# Designing a minibinder for Caprin-2

The target is Caprin-2 from Crassostrea gigas.

Target sequence: MDHDLPTPSPDHTLVFDVSPTDTNNHYNKFTGIFTAPHSGTYVFTWTSYCVSGGFTYLQAVVNDIVLDSSYCNAAGAQYHRSITGTVAANINQSDAVFIRTHPTGINQGEVVSSDNHRTTFAGWLLF

Starting binder: SNYFFMYMDNSGGEPSEEEMIELMIRELRHMLRAMEELKEQLPEKYDEIQEIIDEAEEMIEELQQ

Modelled complex:
Amino acid sequence: MDHDLPTPSPDHTLVFDVSPTDTNNHYNKFTGIFTAPHSGTYVFTWTSYCVSGGFTYLQAVVNDIVLDSSYCNAAGAQYHRSITGTVAANINQSDAVFIRTHPTGINQGEVVSSDNHRTTFAGWLLF
Amino acid sequence: SNYFFMYMDNSGGEPSEEEMIELMIRELRHMLRAMEELKEQLPEKYDEIQEIIDEAEEMIEELQQ
Repeated sequence: MDHDLPTPSPDHTLVFDVSPTDTNNHYNKFTGIFTAPHSGTYVFTWTSYCVSGGFTYLQAVVNDIVLDSSYCNAAGAQYHRSITGTVAANINQSDAVFIRTHPTGINQGEVVSSDNHRTTFAGWLLF
Repeated sequence: SNYFFMYMDNSGGEPSEEEMIELMIRELRHMLRAMEELKEQLPEKYDEIQEIIDEAEEMIEELQQ
């Protein structure tokens, strides 16, 4: 059953609740926070969809620090649009990593998540 | 040690095995592009990053079988 995230408020942490890959439970499926099990250099990606006519500002955050932002803009579009943000960062063990809507930005329309438009958060600890 | 992980929204129901595979390949390809750029920024880690790139490409090949 497909469900969209209704127009999210500012400063809303996205929750990703399915993983085919993480057997160590470093992601809290209630808060949306990945807790880094090891210090190192990570690459993170996040892919999101915004509804036709809408727009969404997302941020990748480590603790209190914004690593990068992504802007999905479908305001003049006839169809849903997608955007992927990618960042490499040095992360300390126990750091909290999460994806959120911009704390003061205004979003319009839903963040789309369905069986052909799944919103994802991925990462890879490199070294 | 290095490792890949991925999380996805399940609000529309449990994804099929085919969808999970397609999403993993999509995100691995995003990772590959980021790693190619990172090699240029960290020449002292070039060989290590290349080994991880090779691992990601092997994972994609296995997922497509």

All structures and binding effects here are computed predictions, not experimental measurements.

## The binder's strand and helices

What does S11->K + M20->I + M35->W + K45->Y do? Binder S11 hydrogen-bonds to target H3, M20 grazes target P20, and M35 and K45 cover target W124, L126 and F127.

Result: Computed binding goes down sharply, so the starting design remains the incumbent. K11 loses the hydrogen bonds, and I20 reaches target P20 while binder M6 and M24 leave it. Either change may contribute.

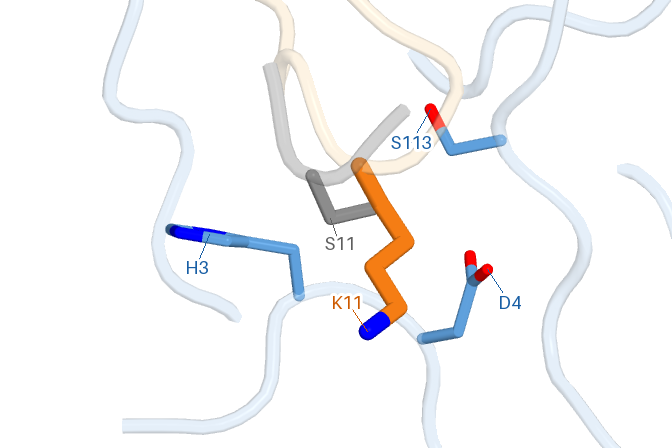
S11->K, with the old side chain gray, the new one orange, and target H3, D4 and S113 blue. Dashes in these pictures mark polar contacts in a single prediction; only those that persist from model to model count as bonds in the text.

What about M6->A? This strand methionine rests against target P20 and A122.

Result: Predicted binding is about the same, and M6 stays. The pose shifts, however: A6 faces target F16, S19 and Y27 and pairs with the backbone of target F121. The strand apparently has alternative alignments.

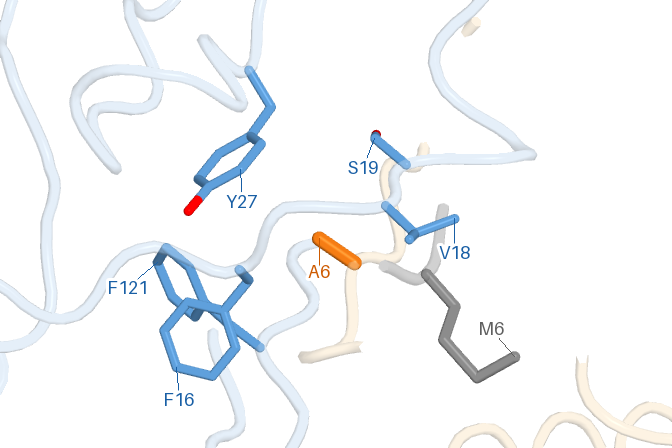
M6->A by target F16, Y27 and F121, with the old binder overlaid on the new pose.

How does I52->Q fare? In the second helix, I52 lies against target W124 and L126.

Result: The variant is a better predicted binder and becomes the incumbent. Q52 still touches target L126 and now hydrogen-bonds to target W124. Its amide probably helps by offering the tryptophan a polar partner, which isoleucine cannot.

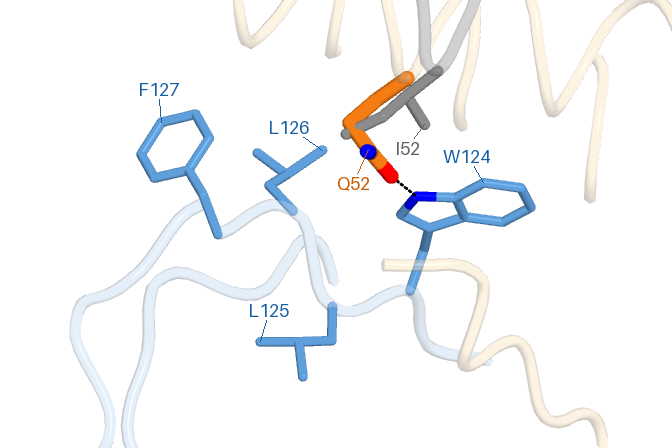
I52->Q beside target W124 and L126.

What follows from Y3->F + M6->V + L28->I? Y3 pairs with the backbone of target L125, M6 touches target P20 and A122, and L28 meets target W124.

Result: The variant is predicted to bind more tightly, and all three mutations carry forward. The strand slips by one residue: N2 now pairs with target L125, F3 joins I28 on target W124, and V6 nestles among target F16, V18, Y27 and F121. Valine favors strands and may suit this pocket, though its effect is not isolated.

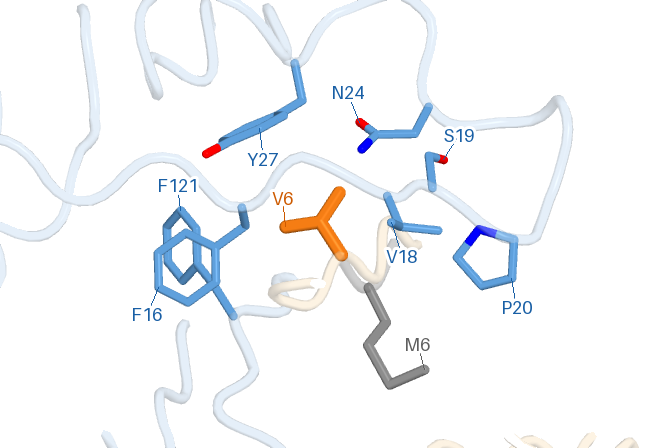
M6->V among target F16, V18, Y27 and F121.

What happens with F5->Y + L42->F + E48->A? F5 now lies across target P20, T120 and A122, while L42 and E48 touch target F127.

Result: This variant is predicted to bind far worse and is dropped. Y5 and F42 keep the same partners, while A48 only brushes target F127. These contacts hardly explain so large a loss.

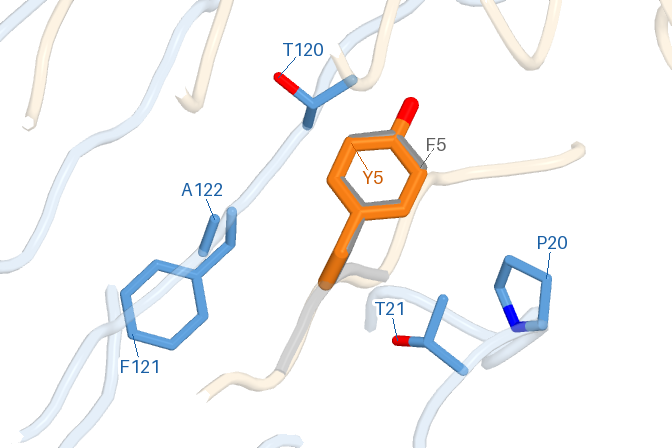
F5->Y near target P20, T120 and A122.

And F5->R + P15->S + L23->F + E27->Q? F5 covers the same patch, P15 and L23 touch target R118, and E27 hydrogen-bonds to target T47.

Result: It greatly underperforms the incumbent in silico. R5 loses target T120, S15 scarcely reaches target R118, and Q27 bonds to the backbone of target F121 instead. Placing a charge on a largely nonpolar patch is one plausible cost.

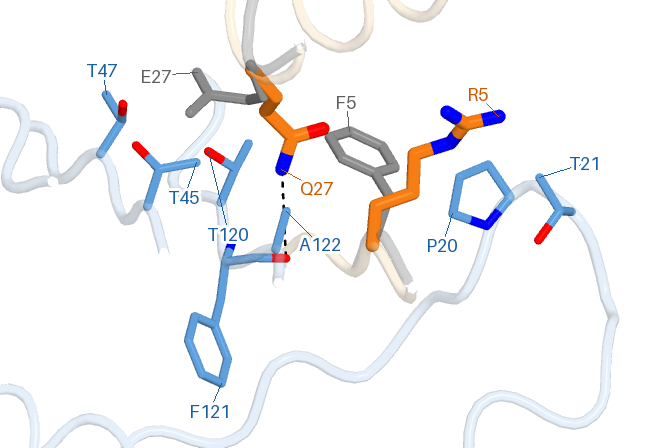
F5->R + E27->Q with target P20, T47, T120 and F121.

## The loop after the strand and its surroundings

Does S11->D matter? In the current pose, S11 only grazes target H3.

Result: Computed binding holds level, and the incumbent stays. D11 makes only glancing contact with target H3, S114 and R118, which may explain the indifference.

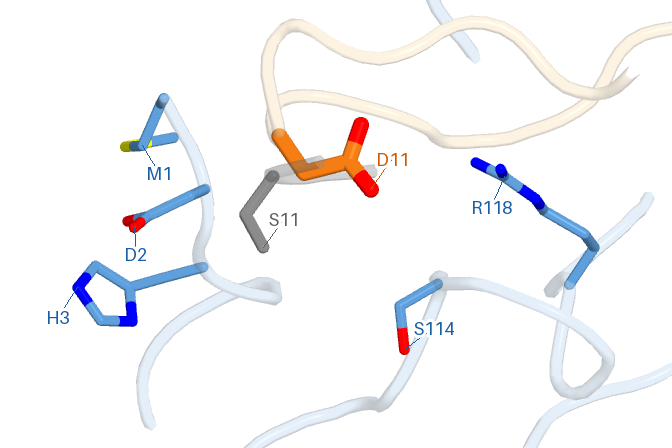
S11->D near target H3, S114 and R118.

What does M8->A change? M8 contacts target L14, F16, S113 and T119.

Result: Predicted binding hardly moves, so M8 remains. A8 gives up most of the packing but keeps the backbone hydrogen bonds to target S113 and T119, suggesting that the main chain matters most here.

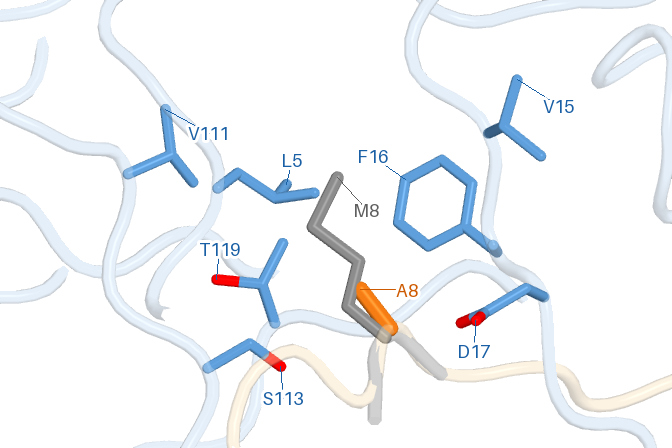
M8->A beside target F16, S113 and T119.

How about D9->G? D9 touches target V18, and its backbone bonds to target D17.

Result: The variant roughly ties the incumbent in silico and is not adopted. G9 loses the packing but keeps the bond, so this side chain also seems dispensable.

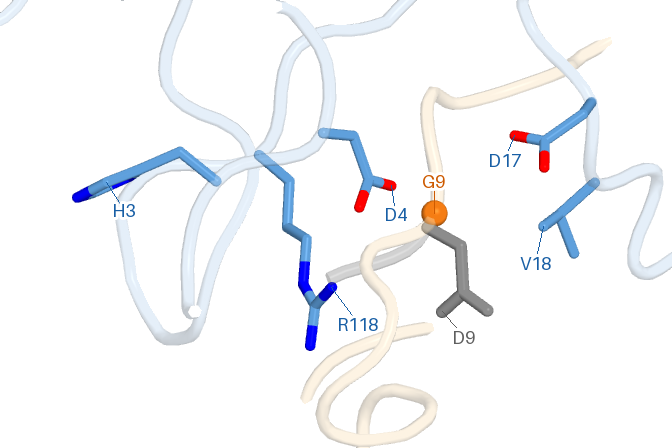
D9->G near target D17 and V18.

What comes of H30->N? On the first helix, H30 leans against target T45 and T84.

Result: Predicted binding is essentially unchanged, and H30 stays. N30 retains only target T45, implying that the other contact adds little.

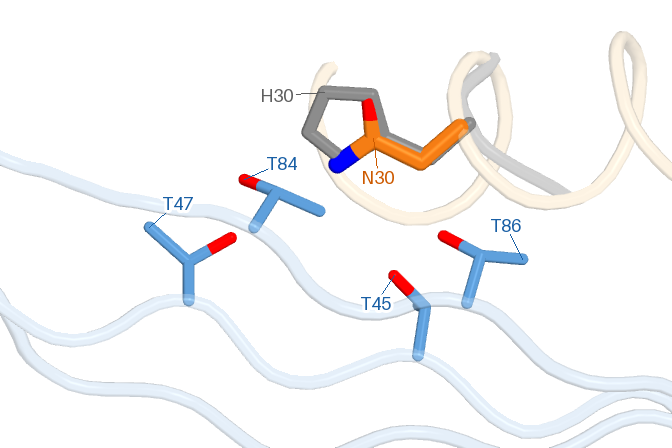
H30->N beside target T45 and T84.

How does N2->H + F4->Y + F5->H + N10->R compare? N2 pairs with target L125, F4 sits among target F34, F44 and F121, F5 covers target P20, T120 and A122, and N10 touches target S114.

Result: It is a poorer predicted binder and is set aside. R10 gains contacts, but H5 loses target T120, and Y4 packs only against target F34. The added hydroxyl may fit poorly among the target's phenylalanines.

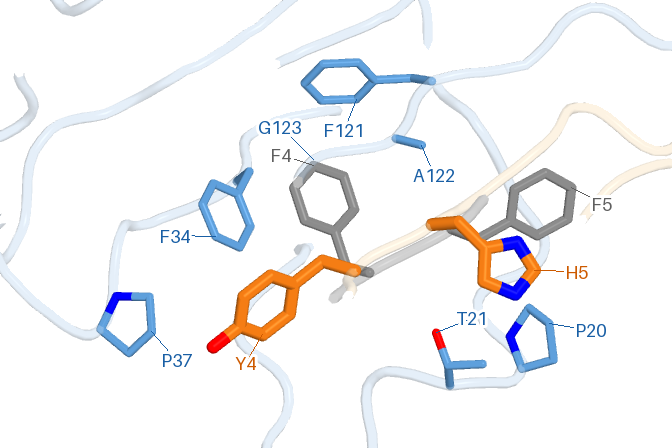
F4->Y + F5->H with target P20, F34, F121 and A122.

What does M8->A + D9->G + N10->G + L23->M bring? The three loop residues touch a target surface that includes F16, V18 and S114, and L23 meets target R118.

Result: Computed binding goes up, making this the incumbent. The backbones of G9 and S11 now bond to target R118, S11 also pairs with target S113, and M23 stays on target R118. Smaller residues may let the loop settle closer. Since the first two mutations are neutral alone, the gain probably needs one of the others or the combination.

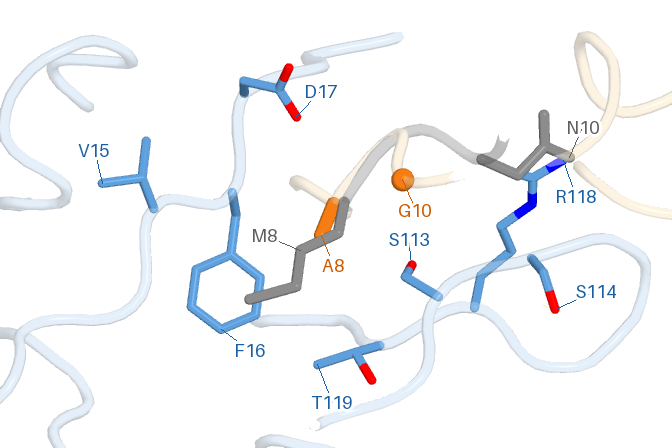
M8->A + N10->G near target S113, S114 and R118.

## Strand pockets and neighboring contacts

What is the effect of V6->S + S11->N + A56->Q + M59->Q? V6 fills the pocket by target F16 and Y27, S11 bonds to target S113 and R118, and A56 and M59 touch target W124.

Result: The variant is predicted to bind much more weakly and is discarded. S6 hydrogen-bonds to target S19 but stops packing against target V18 and F121. N11 loses the loop bonds, and Q59 largely leaves target W124. Reduced hydrophobic burial is a likely contributor.

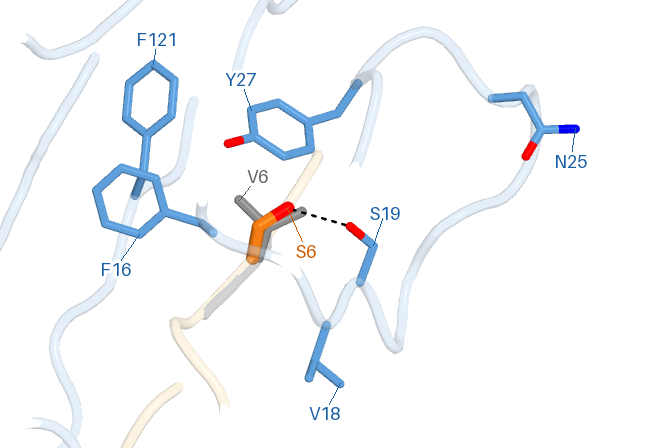
V6->S among target F16, S19, Y27 and F121.

Where does F4->L + Y7->R + G12->S + L42->F lead? F4 occupies the target's phenylalanine cluster, and Y7 contacts target V18, P20, R118 and T120. G12 skims target D115 and R118, and L42 touches target F127.

Result: Computed binding falls far below the incumbent's. L4 loses target F44 and F121, and R7 brings its positive charge near target R118. Lost packing and repulsion probably outweigh the new hydrogen bonds from S12.

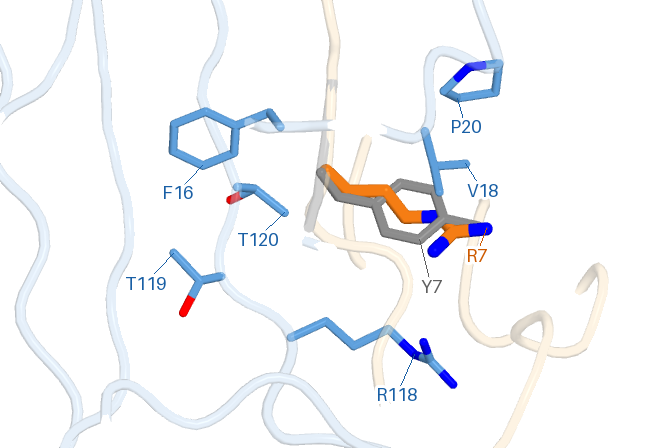
Y7->R beside target V18, P20 and R118.

Does N2->Y make a difference? N2 rests on target L125 and pairs with its backbone.

Result: The two designs are comparable predicted binders, so N2 stays. Y2 keeps the pairing and adds target H26, F34 and P37, a reminder that extra contact need not improve a prediction.

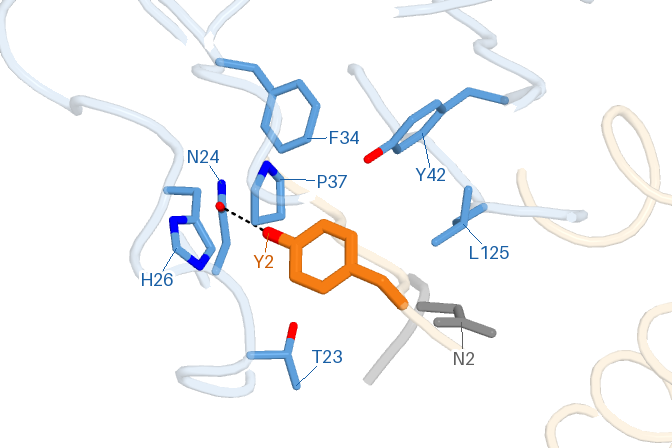
N2->Y near target H26, F34, P37 and L125.

What about A8->M + G10->N + M31->L? A8 bonds to target S113 and T119, G10 brushes target S113, and M31 covers a patch including target V43, T45 and W124.

Result: Computed binding is similar, and the incumbent stands. M8 regains packing, N10 bonds to target S113, and L31 covers much the same patch. G9 and S11 lose their recently gained bonds, so the changes may offset each other.

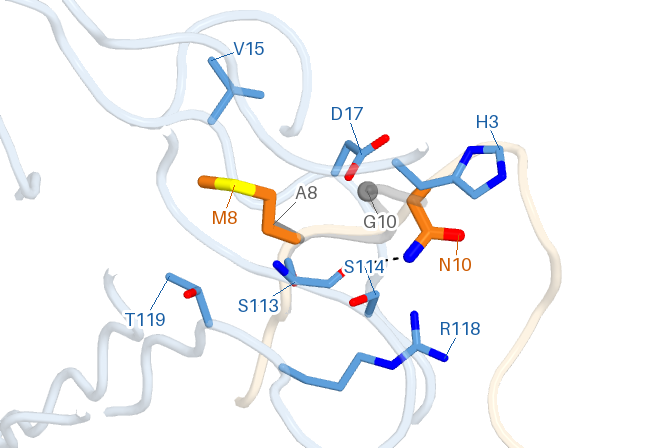
A8->M + G10->N with target S113, R118 and T119.

What does the charge reversal E19->K do? E19 forms a salt bridge with target R118 and sits near the acidic target D115.

Result: It leaves predicted binding about level and is not kept. K19 only skims target D115 and N116. Losing the salt bridge may be balanced by relief of the repulsion between acids.

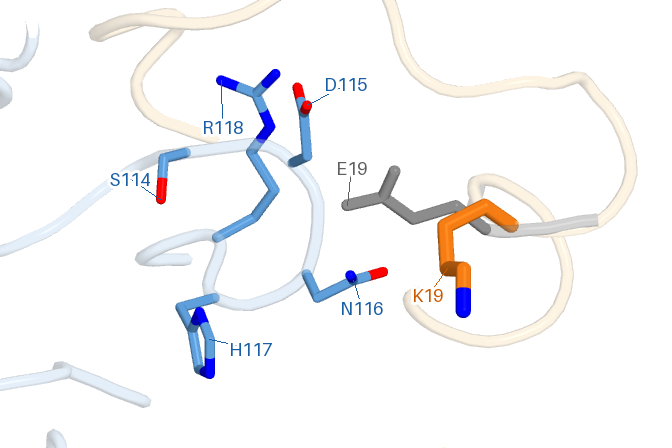
E19->K near target D115, N116 and R118.

How does N2->W + V6->L + A56->V perform? N2 pairs with target L125, V6 sits among target F16, V18, Y27 and F121, and A56 touches target W124.

Result: It is a far poorer predicted binder than the incumbent. W2 gains contacts and V56 stays on target W124, but binder I28 leaves that ring. L6 no longer packs against target V18 or F121, so leucine may match the pocket's shape less well.

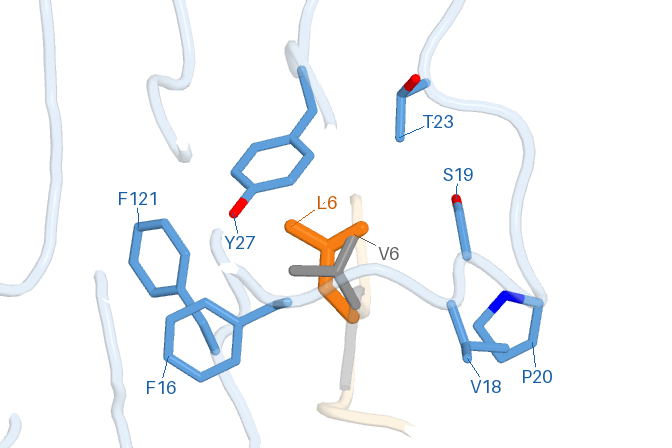
V6->L among target F16, V18, Y27 and F121.

What results from F5->N + E19->D + M35->F + L38->I? F5 covers target P20, T120 and A122, E19 pairs with target R118, M35 touches target W124 and L126, and L38 lies loosely near target L126.

Result: The variant underperforms heavily in silico and is dropped. F35 and I38 gain packing, but N5 retains only target A122 and D19 loses the salt bridge. Because E19->K tolerates losing that bridge, the missing F5 ring is a likelier cause, though unproven.

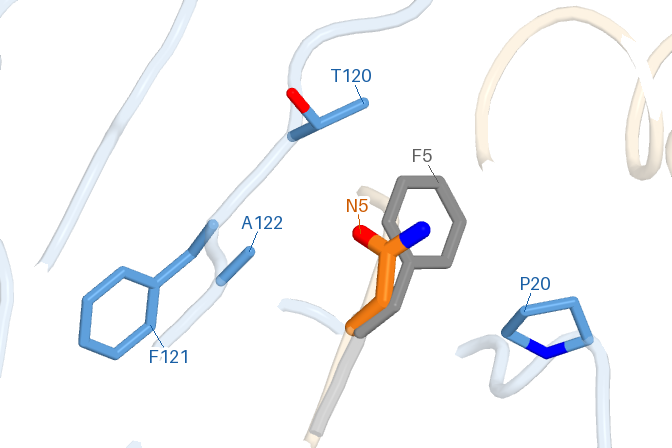
F5->N beside target P20, T120 and A122.

## The whole interface

The best design carries Y3->F + M6->V + M8->A + D9->G + N10->G + L23->M + L28->I + I52->Q and is predicted to bind far better than the start, with a confidently modelled interface.

Final sequence: SNFFFVYAGGSGGEPSEEEMIEMMIREIRHMLRAMEELKEQLPEKYDEIQEQIDEAEEMIEELQQ

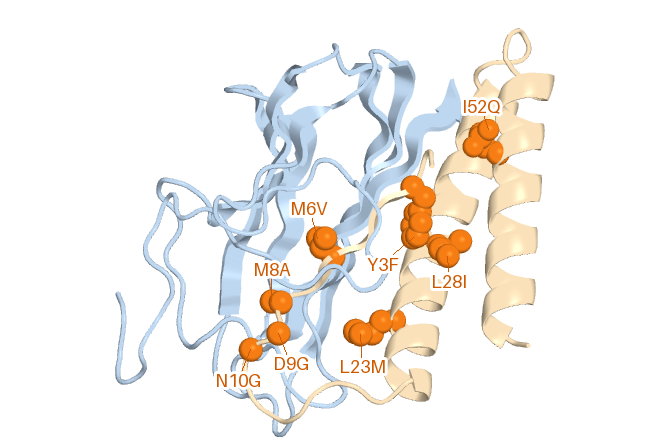
The final complex, with the target pale blue, the binder pale orange, and side chains that differ from the start as orange spheres.

The predictions favor a binder strand that pairs with the target's backbone and presents closely fitting hydrophobic side chains. They favor F4 among target F34, F44 and F121, F5 over target P20, compact V6 by target F16 and Y27, and Y7 against target V18 and R118. In the following loop, small residues that make backbone hydrogen bonds suffice.

Around target W124, the favored design places nonpolar F3, I28, M31, M35, A56 and M59, with Q52 as a hydrogen-bond partner. Binder positions 2, 8, 9, 11, 19 and 30 each tolerate the single mutation tried. The predictions argue against replacing F4 or F5, putting serine or leucine at position 6, or placing arginine at position 7, although each of these warnings comes from variants with several mutations.